Student: The target is a C1q domain-containing protein from Electrophorus.

Target sequence: HWKRNELRNTKAEMKTLQNESIVAFSAALVQSHEQKFGPVSASIPLVYRHVFTNVGNAYDPNTGNFRAPVRGVYQFMMHNLASASAVHPVSTLLMKNGQQVLMSYGFQVGPHFVTSSNGASLQLEAGDVVCVQLWENSTVFDSMNHHNTFSGHLLFTL

Starting minibinder: MEKITLQELVAKILKDKDKMKGYKAEVEDEDGTIYTVEDVYVQDLGDDYAVTLILKEPKLLVFNVDEDGKISNKEEIDNN

Co-folded model of the target and the binder:
């Protein structure tokens, strides 16, 4: 009896730990229309409104903020597209608690589109906020084809 | 420089979002705080809008606006 109950308790504990480790989101900038973003005179938040995935509900599509629910290592990715411009790069910033962690940067003169992307694994504490800002003087362009995405997921807890 | 209330600015945004790029004004909110706005950015979210005001000090004022002009999620962000 005690061995069966101990196994049942261990199984329930494992399910709880698995559920606490299920954190993943992916979103695009626009729902259903074309929109150019920027240029802007200072960096501004980008709100990725079109949610593909938000398991664990750690991403808020009203503010564009990801909030880490647990201490752990998280993977983040940014993918951008805009029309080529002689003066405006295709550039976004990955922000942690208001501080820039890295930049995605693309620049090309021409009549076509330019892409840029970047990503990192970050150790976060519970409550840490990660978001994406459009860099000053930069542009991105999106449509129903979802050219611009922000995504992340928990790799493991610490 | 134009002097308006935050709700008057919101009304301008809802009327013609495309004309807000580069808009400059002194904007007073409901508690009497005056912001020197150097640019206005509007993102259409479908069911409301995300608005970012770029302030003269390296700060942002960000908020959501519904189609009736109701403001939510308003906060100031240091942009340094």
């Amino acid at each position: 009896h005690w061995k069966r109950n101990e196994l049942r308790n261990t199984k329930a504990e494992m399910k709880t730990l698995q559920n606490e480790s299920i954190v993943a989101f992916s979103a695009a900038l626009v729902q259903s229309h074309e929109q150019k973003f920027g240029p802007v005179s200072a960096s501004i938040p980008l709100v990725y409104r079109h949610v593909f995935t938000n398991v664990g509900n750690a991403y808020d599509p009203n503010t564009g903020n990801f909030r880490a629910p647990v201490r752990g290592v998280y993977q983040f990715m940014m993918h951008n597209l805009a029309s080529a411009s002689a003066v405006h790069p295709v550039s976004t910033l990955l922000m942690k608690n208001g501080q820039q962690v890295l930049m995605s940067y693309g620049f090309q003169v021409g009549p076509h589109f330019v892409t840029s992307s970047n990503g990192a694994s970050l150790q976060l504490e519970a409550g840490d906020v990660v978001c994406v800002q459009l860099w000053e003087n930069s542009t991105v362009f999106d449509s129903m084809n979802h050219h611009n995405t922000f995504s992340g997921h928990l790799l493991f807890t610490l | 420089m134009e002097k308006i209330t935050l709700q008057e600015l919101v009304a301008k945004i809802l009327k013609d979002k495309d004309k807000m790029k580069g808009y400059k004004a002194e904007v007073e909110d409901e508690d009497g705080t005056i912001y020197t706005v150097e640019d206005v950015y509007v993102q259409d979210l479908g069911d409301d809008y995300a608005v970012t005001l770029i302030l003269k000090e390296p700060k942002l004022l960000v908020f959501n606006v519904d189609e009736d002009g109701k403001i939510s999620n308003k906060e100031e962000i240091d942009n340094n």

All structures, and all verdicts on whether binding rises, falls or holds, are computed rather than measured.

Does putting alanine in place of the binder's Val10, with lysine in place of Glu38, compromise binding?

Tutor: Yes, severely, by prediction. Neither original residue keeps steady contact with the target, yet the mutant has no reliable bound pose, so contacts don't explain the loss. The starting design remains the template, our best so far.

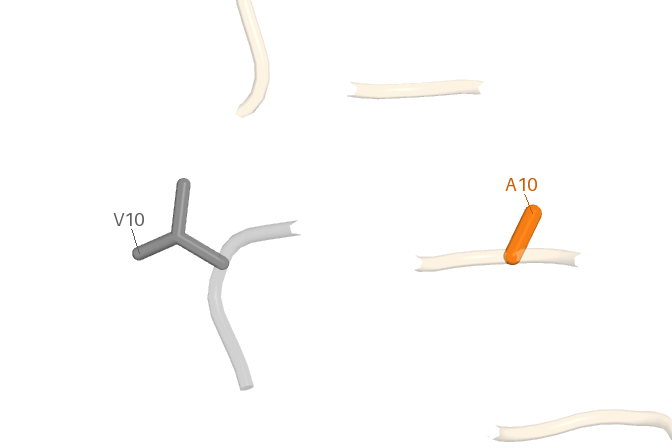
Alanine (orange) in place of binder Val10 (gray), overlaid on the template's pose, with no target residue (otherwise blue) near enough to draw. Here and below, any dashes link polar atoms that lie close in one sampled model; the description keeps to bonds found in a majority of the models.

Student: Which way does binding move with alanine in place of Val10 and lysine in place of Thr33?

Tutor: Sharply downward in the prediction, with no convincing complex. Thr33 also lacks steady target contact. Both mutants shrink Val10 in the first helix, which might loosen the binder's fold, but neither isolates that substitution.

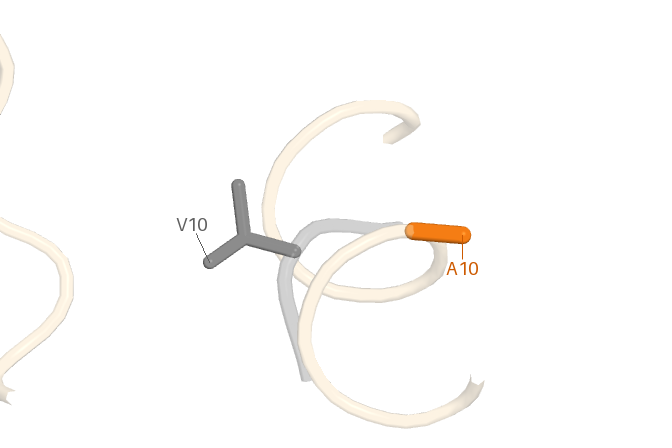
Alanine in place of binder Val10, with no target residue close enough to show.

Student: Do phenylalanine in place of Tyr41 and tyrosine in place of Leu45 improve complementarity?

Tutor: No, predicted binding worsens greatly, and the pose becomes uncertain. In the template, Tyr41 rests against the target's Phe37, Val40 and Ile44. Leu45 lies against target Val47 and Arg49, and its backbone hydrogen-bonds to that arginine. The missing hydroxyl or the bulkier loop residue could be responsible.

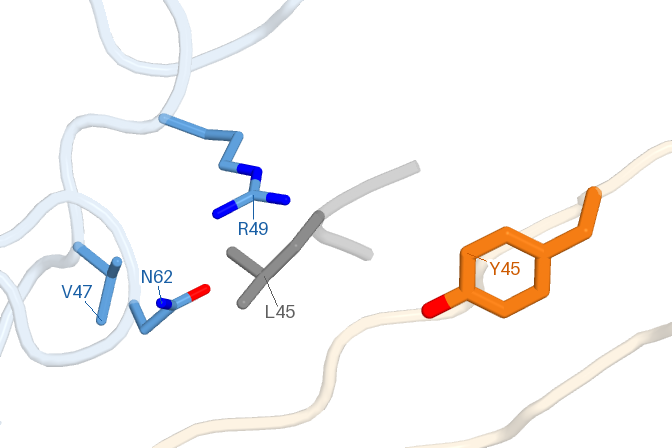
Tyrosine in place of binder Leu45, overlaid on the template's pose beside target Val47, Arg49 and Asn62.

Student: Would I regret ordering phenylalanine in place of Tyr41 with leucine in place of Ala50?

Tutor: Probably; modelled binding gets worse. Phenylalanine keeps tyrosine's packing partners, and leucine presses on target Val47, which alanine only grazed. The binder's backbone even gains hydrogen bonds to target His33 and Gln35. These contacts don't account for the decline: a fuller interface needn't be a better one.

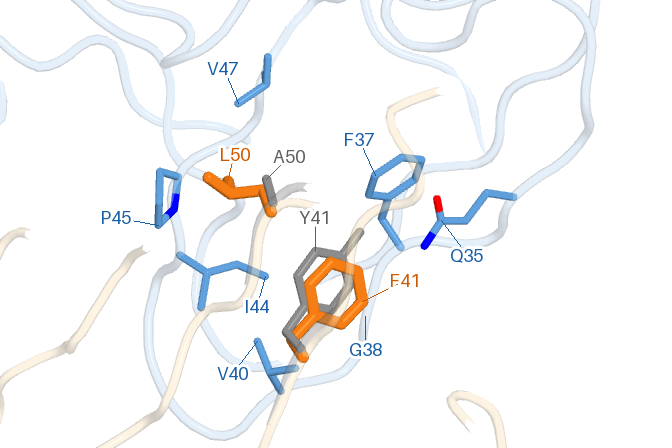
Phenylalanine and leucine in place of binder Tyr41 and Ala50, near target Phe37, Val40, Ile44 and Val47.

Student: Does phenylalanine in place of Tyr41, with tyrosine in place of Leu60, compromise binding?

Tutor: Yes, it is predicted to. Phe41 loses touch with target Phe37. Leu60 lay against target Pro45, whereas tyrosine meets target Ser43 and Ile44, hydrogen-bonding to the serine's backbone. Binder Asp48 gains a salt bridge to target Arg49, but binder Val62 leaves target Pro45, and the hydrogen bonds from binder Leu45 and Asn79 disappear. The losses may outweigh the gains.

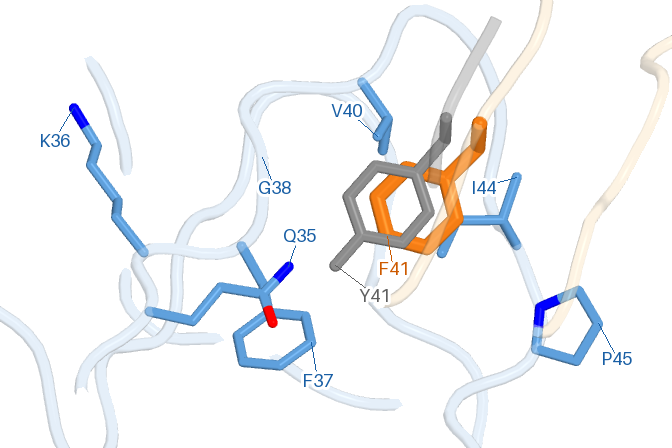
Phenylalanine in place of binder Tyr41, near target Phe37, Gly38, Val40 and Ile44.

Student: In which direction does binding go with glutamate in place of Gln43 and lysine in place of Asn80?

Tutor: Steeply downward, as computed, with no dependable pose. Gln43 sits against target Phe37 and Val47 and hydrogen-bonds to the valine's backbone, while Asn80 only brushes target Gly98. Glutamate lacks the amide's hydrogen-bond donor and brings charge to a greasy patch, a plausible but unisolated cause.

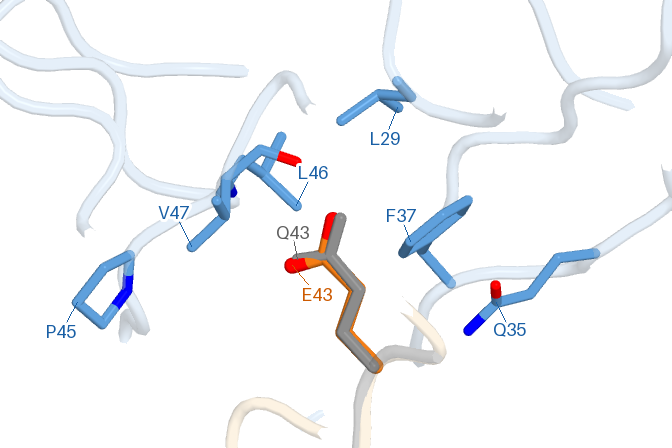
Glutamate in place of binder Gln43, overlaid on the template's pose near target Phe37, Leu46 and Val47.

Student: Is the fit better with valine in place of both Tyr41 and Asn79?

Tutor: No, expected binding is far worse, and the binder can't be placed with confidence. Valine is probably too short to cover tyrosine's hydrophobic patch, and its side chain cannot reproduce Asn79's hydrogen bond to the backbone of target Ser43.

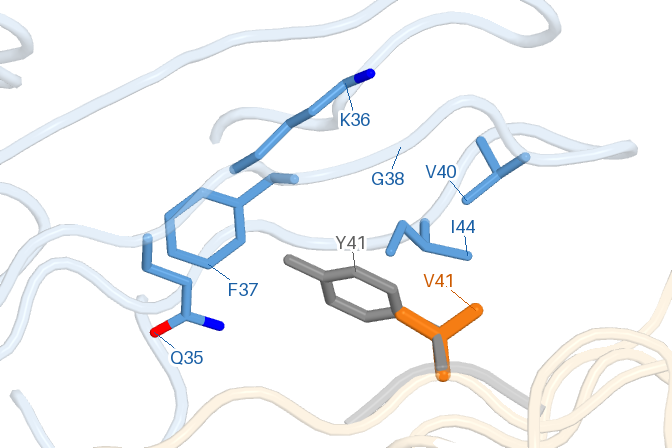
Valine in place of binder Tyr41, near target Phe37, Val40 and Ile44.

Student: Would I regret glutamine in place of Leu45 with histidine in place of Asn79?

Tutor: Probably; predicted binding gets much worse, leaving no trustworthy pose. Polar glutamine may suit target Val47 less than leucine does, and histidine may miss the bond to target Ser43.

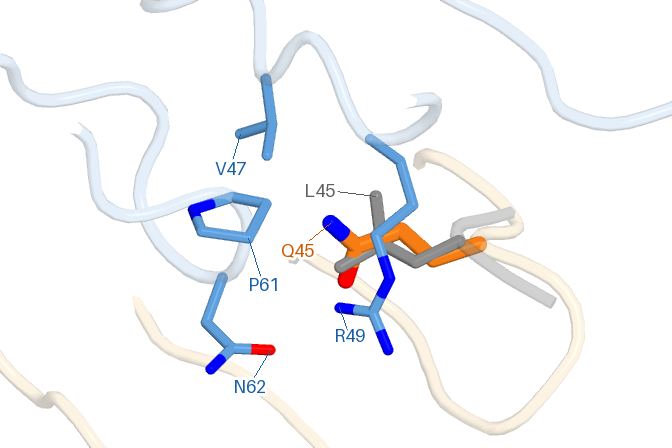
Glutamine in place of binder Leu45, near target Val47, Arg49, Pro61 and Asn62.

Student: Do isoleucine in place of Leu45 and aspartate in place of Asn79 compromise binding?

Tutor: Yes, heavily, in the prediction, and no clear pose emerges. Isoleucine branches closer to the backbone, which might disturb packing against target Val47 and Arg49. Aspartate keeps asparagine's shape but loses its donor. Either difference could matter.

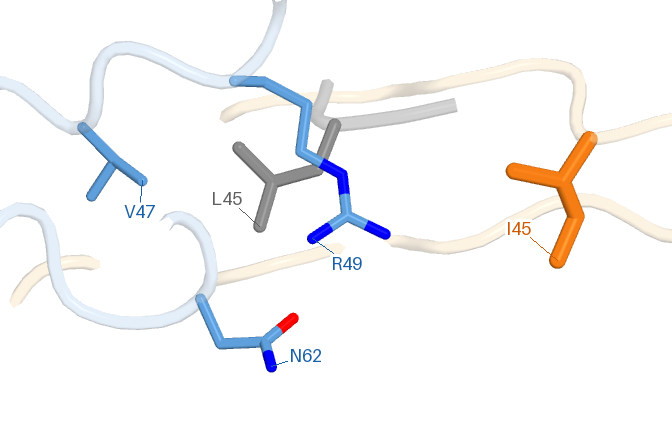
Isoleucine in place of binder Leu45, overlaid on the template's pose near target Val47 and Arg49.

Student: Which way does binding shift with arginine in place of Asp39 and methionine in place of Gln43?

Tutor: Far downward, as modelled, with the complex unresolved. Asp39 only skims target Val40 and Ser41. Methionine, like glutamate, cannot donate a side-chain hydrogen bond to target Val47's backbone, which suggests the amide matters, although arginine may contribute.

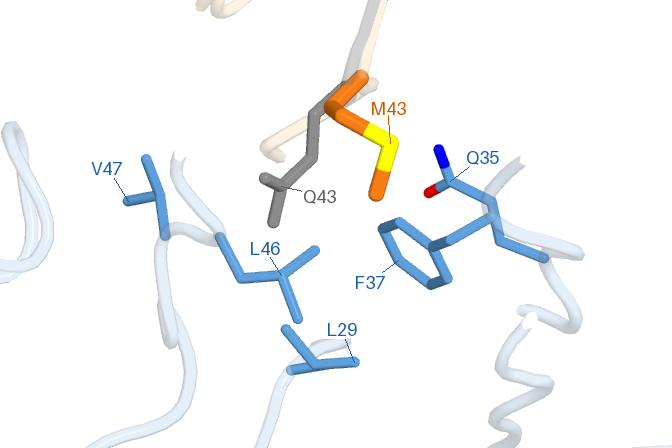
Methionine in place of binder Gln43, overlaid on the template's pose near target Phe37 and Val47.

Student: Does alanine in place of Val10, with glutamate in place of Asp18, improve complementarity?

Tutor: No, computed binding worsens greatly, without a credible pose. Neither original residue steadily touches the target. Alanine here has now fared badly with three different partners, strengthening the suspicion that Val10 supports the fold.

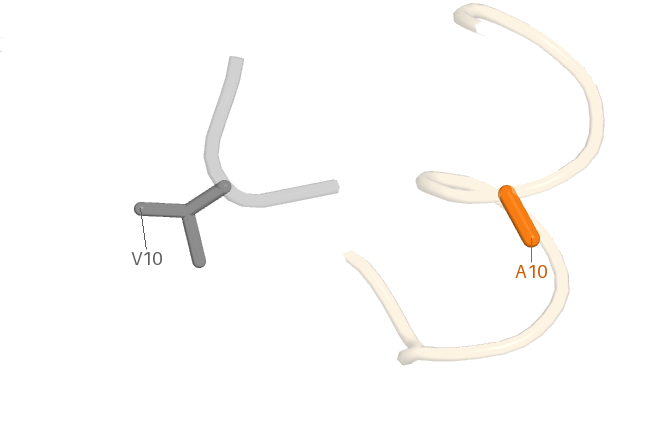
Alanine in place of binder Val10, overlaid on the template's pose, with no target residue in drawing range.

Student: Is valine in place of Leu60, with serine in place of Asn79, an order I'd regret?

Tutor: Probably; binding is predicted to weaken. Serine preserves the hydrogen bond to target Ser43's backbone, but valine only grazes target Pro45, where leucine sat snugly. Its shorter reach might be the reason, though the pair doesn't isolate it.

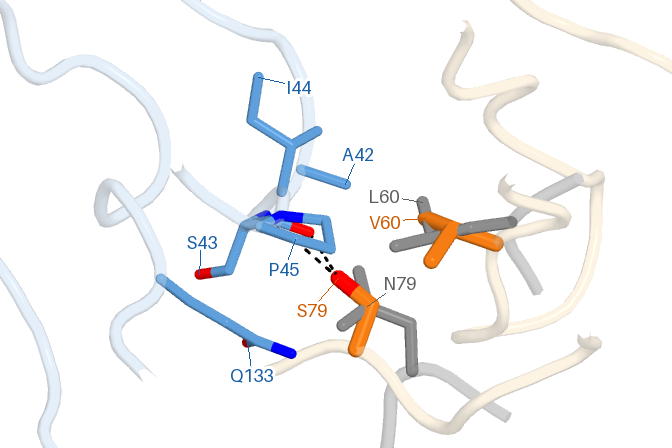
Valine and serine in place of binder Leu60 and Asn79, near target Ser43, Pro45 and Gln133.

Student: Do alanine in place of Asn64 and tyrosine in place of Ile77 compromise binding?

Tutor: Yes, the predicted loss is large, and the pose is in doubt. Alanine removes the amide that hydrogen-bonds to target Asn62's backbone. Ile77 has no steady target contact, but a ring there might disturb the binder itself.

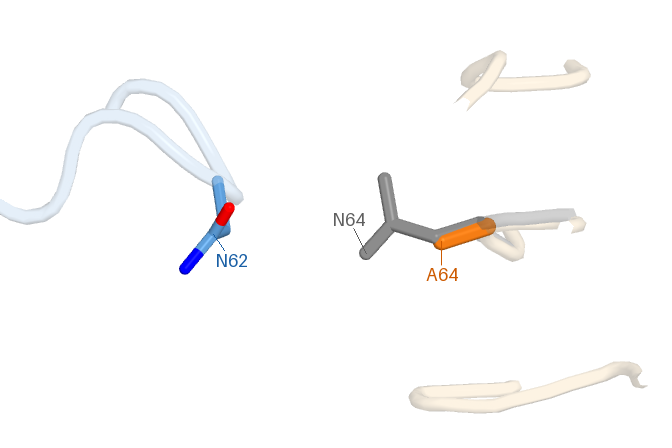
Alanine in place of binder Asn64, overlaid on the template's pose beside target Asn62.

Student: Where does binding head with tyrosine in place of Leu45 and glutamine in place of Asn79?

Tutor: Strongly downward, by prediction, with no settled pose. Tyrosine may crowd target Val47 and Arg49, and glutamine may overreach target Ser43. The template is still the starting design.

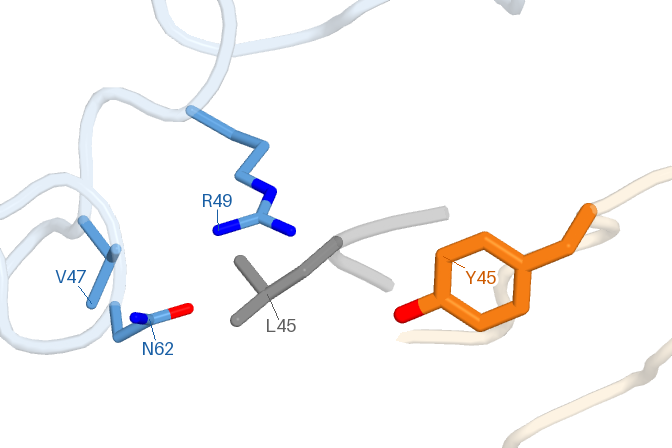
Tyrosine in place of binder Leu45, overlaid on the template's pose near target Val47, Arg49 and Asn62.

Student: Does lysine in place of both Thr33 and Glu67 improve complementarity?

Tutor: Yes, predicted binding improves greatly, and this mutant becomes the template. Neither position steadily contacts the target, before or after. Elsewhere, binder Tyr41 gains a hydrogen bond to target Gly38's backbone, and the salt bridge with target Arg49 passes from binder Asp47 to Asp48. The effect seems indirect, perhaps through the binder's reduced negative charge, and neither lysine can take sole credit.

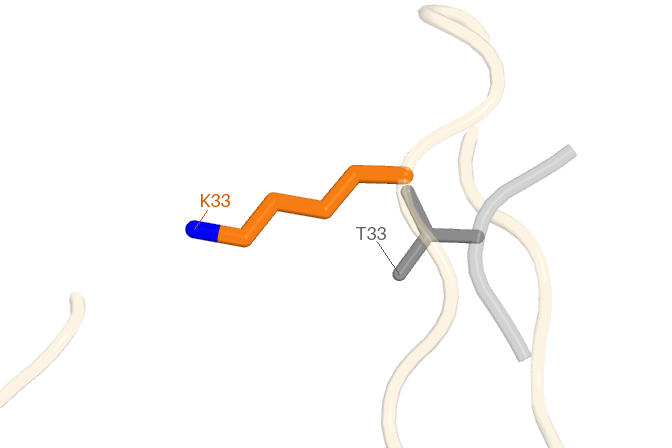
Lysine in place of binder Thr33, with no target residue near enough to draw.

Student: Would I regret adding glutamate in place of Lys17 and lysine in place of Glu38?

Tutor: No, modelled binding improves, and both join the template. Old and new side chains alike lack steady target contact. Binder Asn80 gains a backbone-to-backbone hydrogen bond with target Gly98, while binder Leu60 lifts off target Ile44 and Pro45, so contacts offer no clear explanation. Lys38, like Lys33, fared badly alongside Ala10, which again casts suspicion on the alanine.

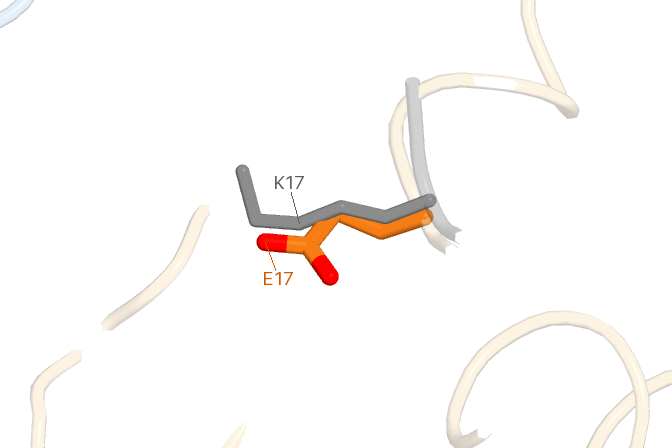
Glutamate in place of binder Lys17, with no target residue close enough to show.

Student: Do histidine in place of Asn64 and valine in place of Glu75 compromise binding relative to this template?

Tutor: Yes, computed binding falls, so neither is kept. Histidine still leans on target Asn62 but loses asparagine's hydrogen bond to its backbone. Glu75 brushed target Asn65, whereas valine makes no lasting contact, and binder Leu45 loses its backbone bond to target Arg49. Both mutants lacking Asn64 suggest its amide is useful, without proving it.

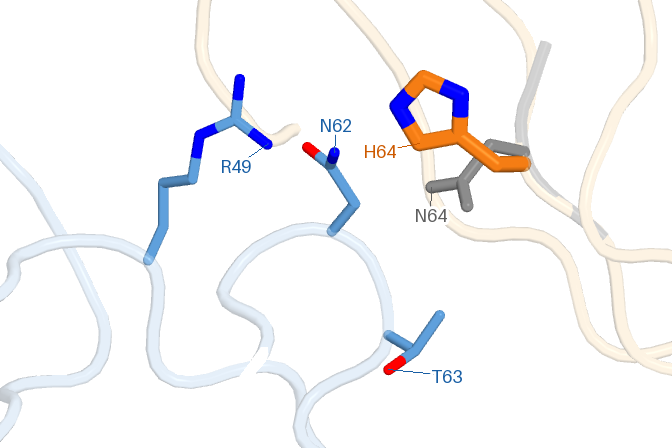
Histidine in place of binder Asn64, near target Arg49, Asn62 and Thr63.

Student: Which design is best overall?

Tutor: The one with glutamate in place of Lys17 and lysine in place of Thr33, Glu38 and Glu67. It is predicted to bind far better than the start, with a confidently modelled interface.

Final sequence: MEKITLQELVAKILKDEDKMKGYKAEVEDEDGKIYTVKDVYVQDLGDDYAVTLILKEPKLLVFNVDKDGKISNKEEIDNN

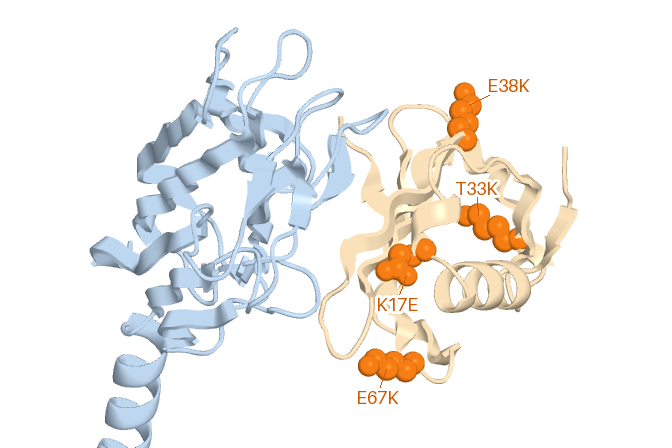
The final complex, with the target pale blue, the binder pale orange and side chains that differ from the start as orange spheres.

Student: So what does this target want from a binder?

Tutor: The predictions favor hydrophobic cover for the target's Phe37, Val40, Ile44, Pro45 and Val47, supplied by the binder's Tyr41, Gln43, Leu45, Thr52, Ile54 and Val62. They also favor side chains that pack while hydrogen-bonding to the target's backbone: tyrosine at 41 for target Gly38, glutamine at 43 for target Val47, and asparagine at 64 for target Asn62. Around these sit polar contacts, with binder Asp48 meeting target Arg49, and binder Asp39, Asn79 and Asn80 reaching target Ser41, Gln133 and Gly98, respectively.

Because substitutions came in pairs, advice on single positions is inference. The predictions disfavor removing Tyr41's hydroxyl or ring, replacing the binder's Gln43, Asn64 or Asn79, exchanging Leu45 even for isoleucine, and shrinking Val10. Both mutants replacing Leu60 also fare worse, although its packing is absent from the best design. What they favor is keeping the contacting side chains and adjusting charge away from the interface.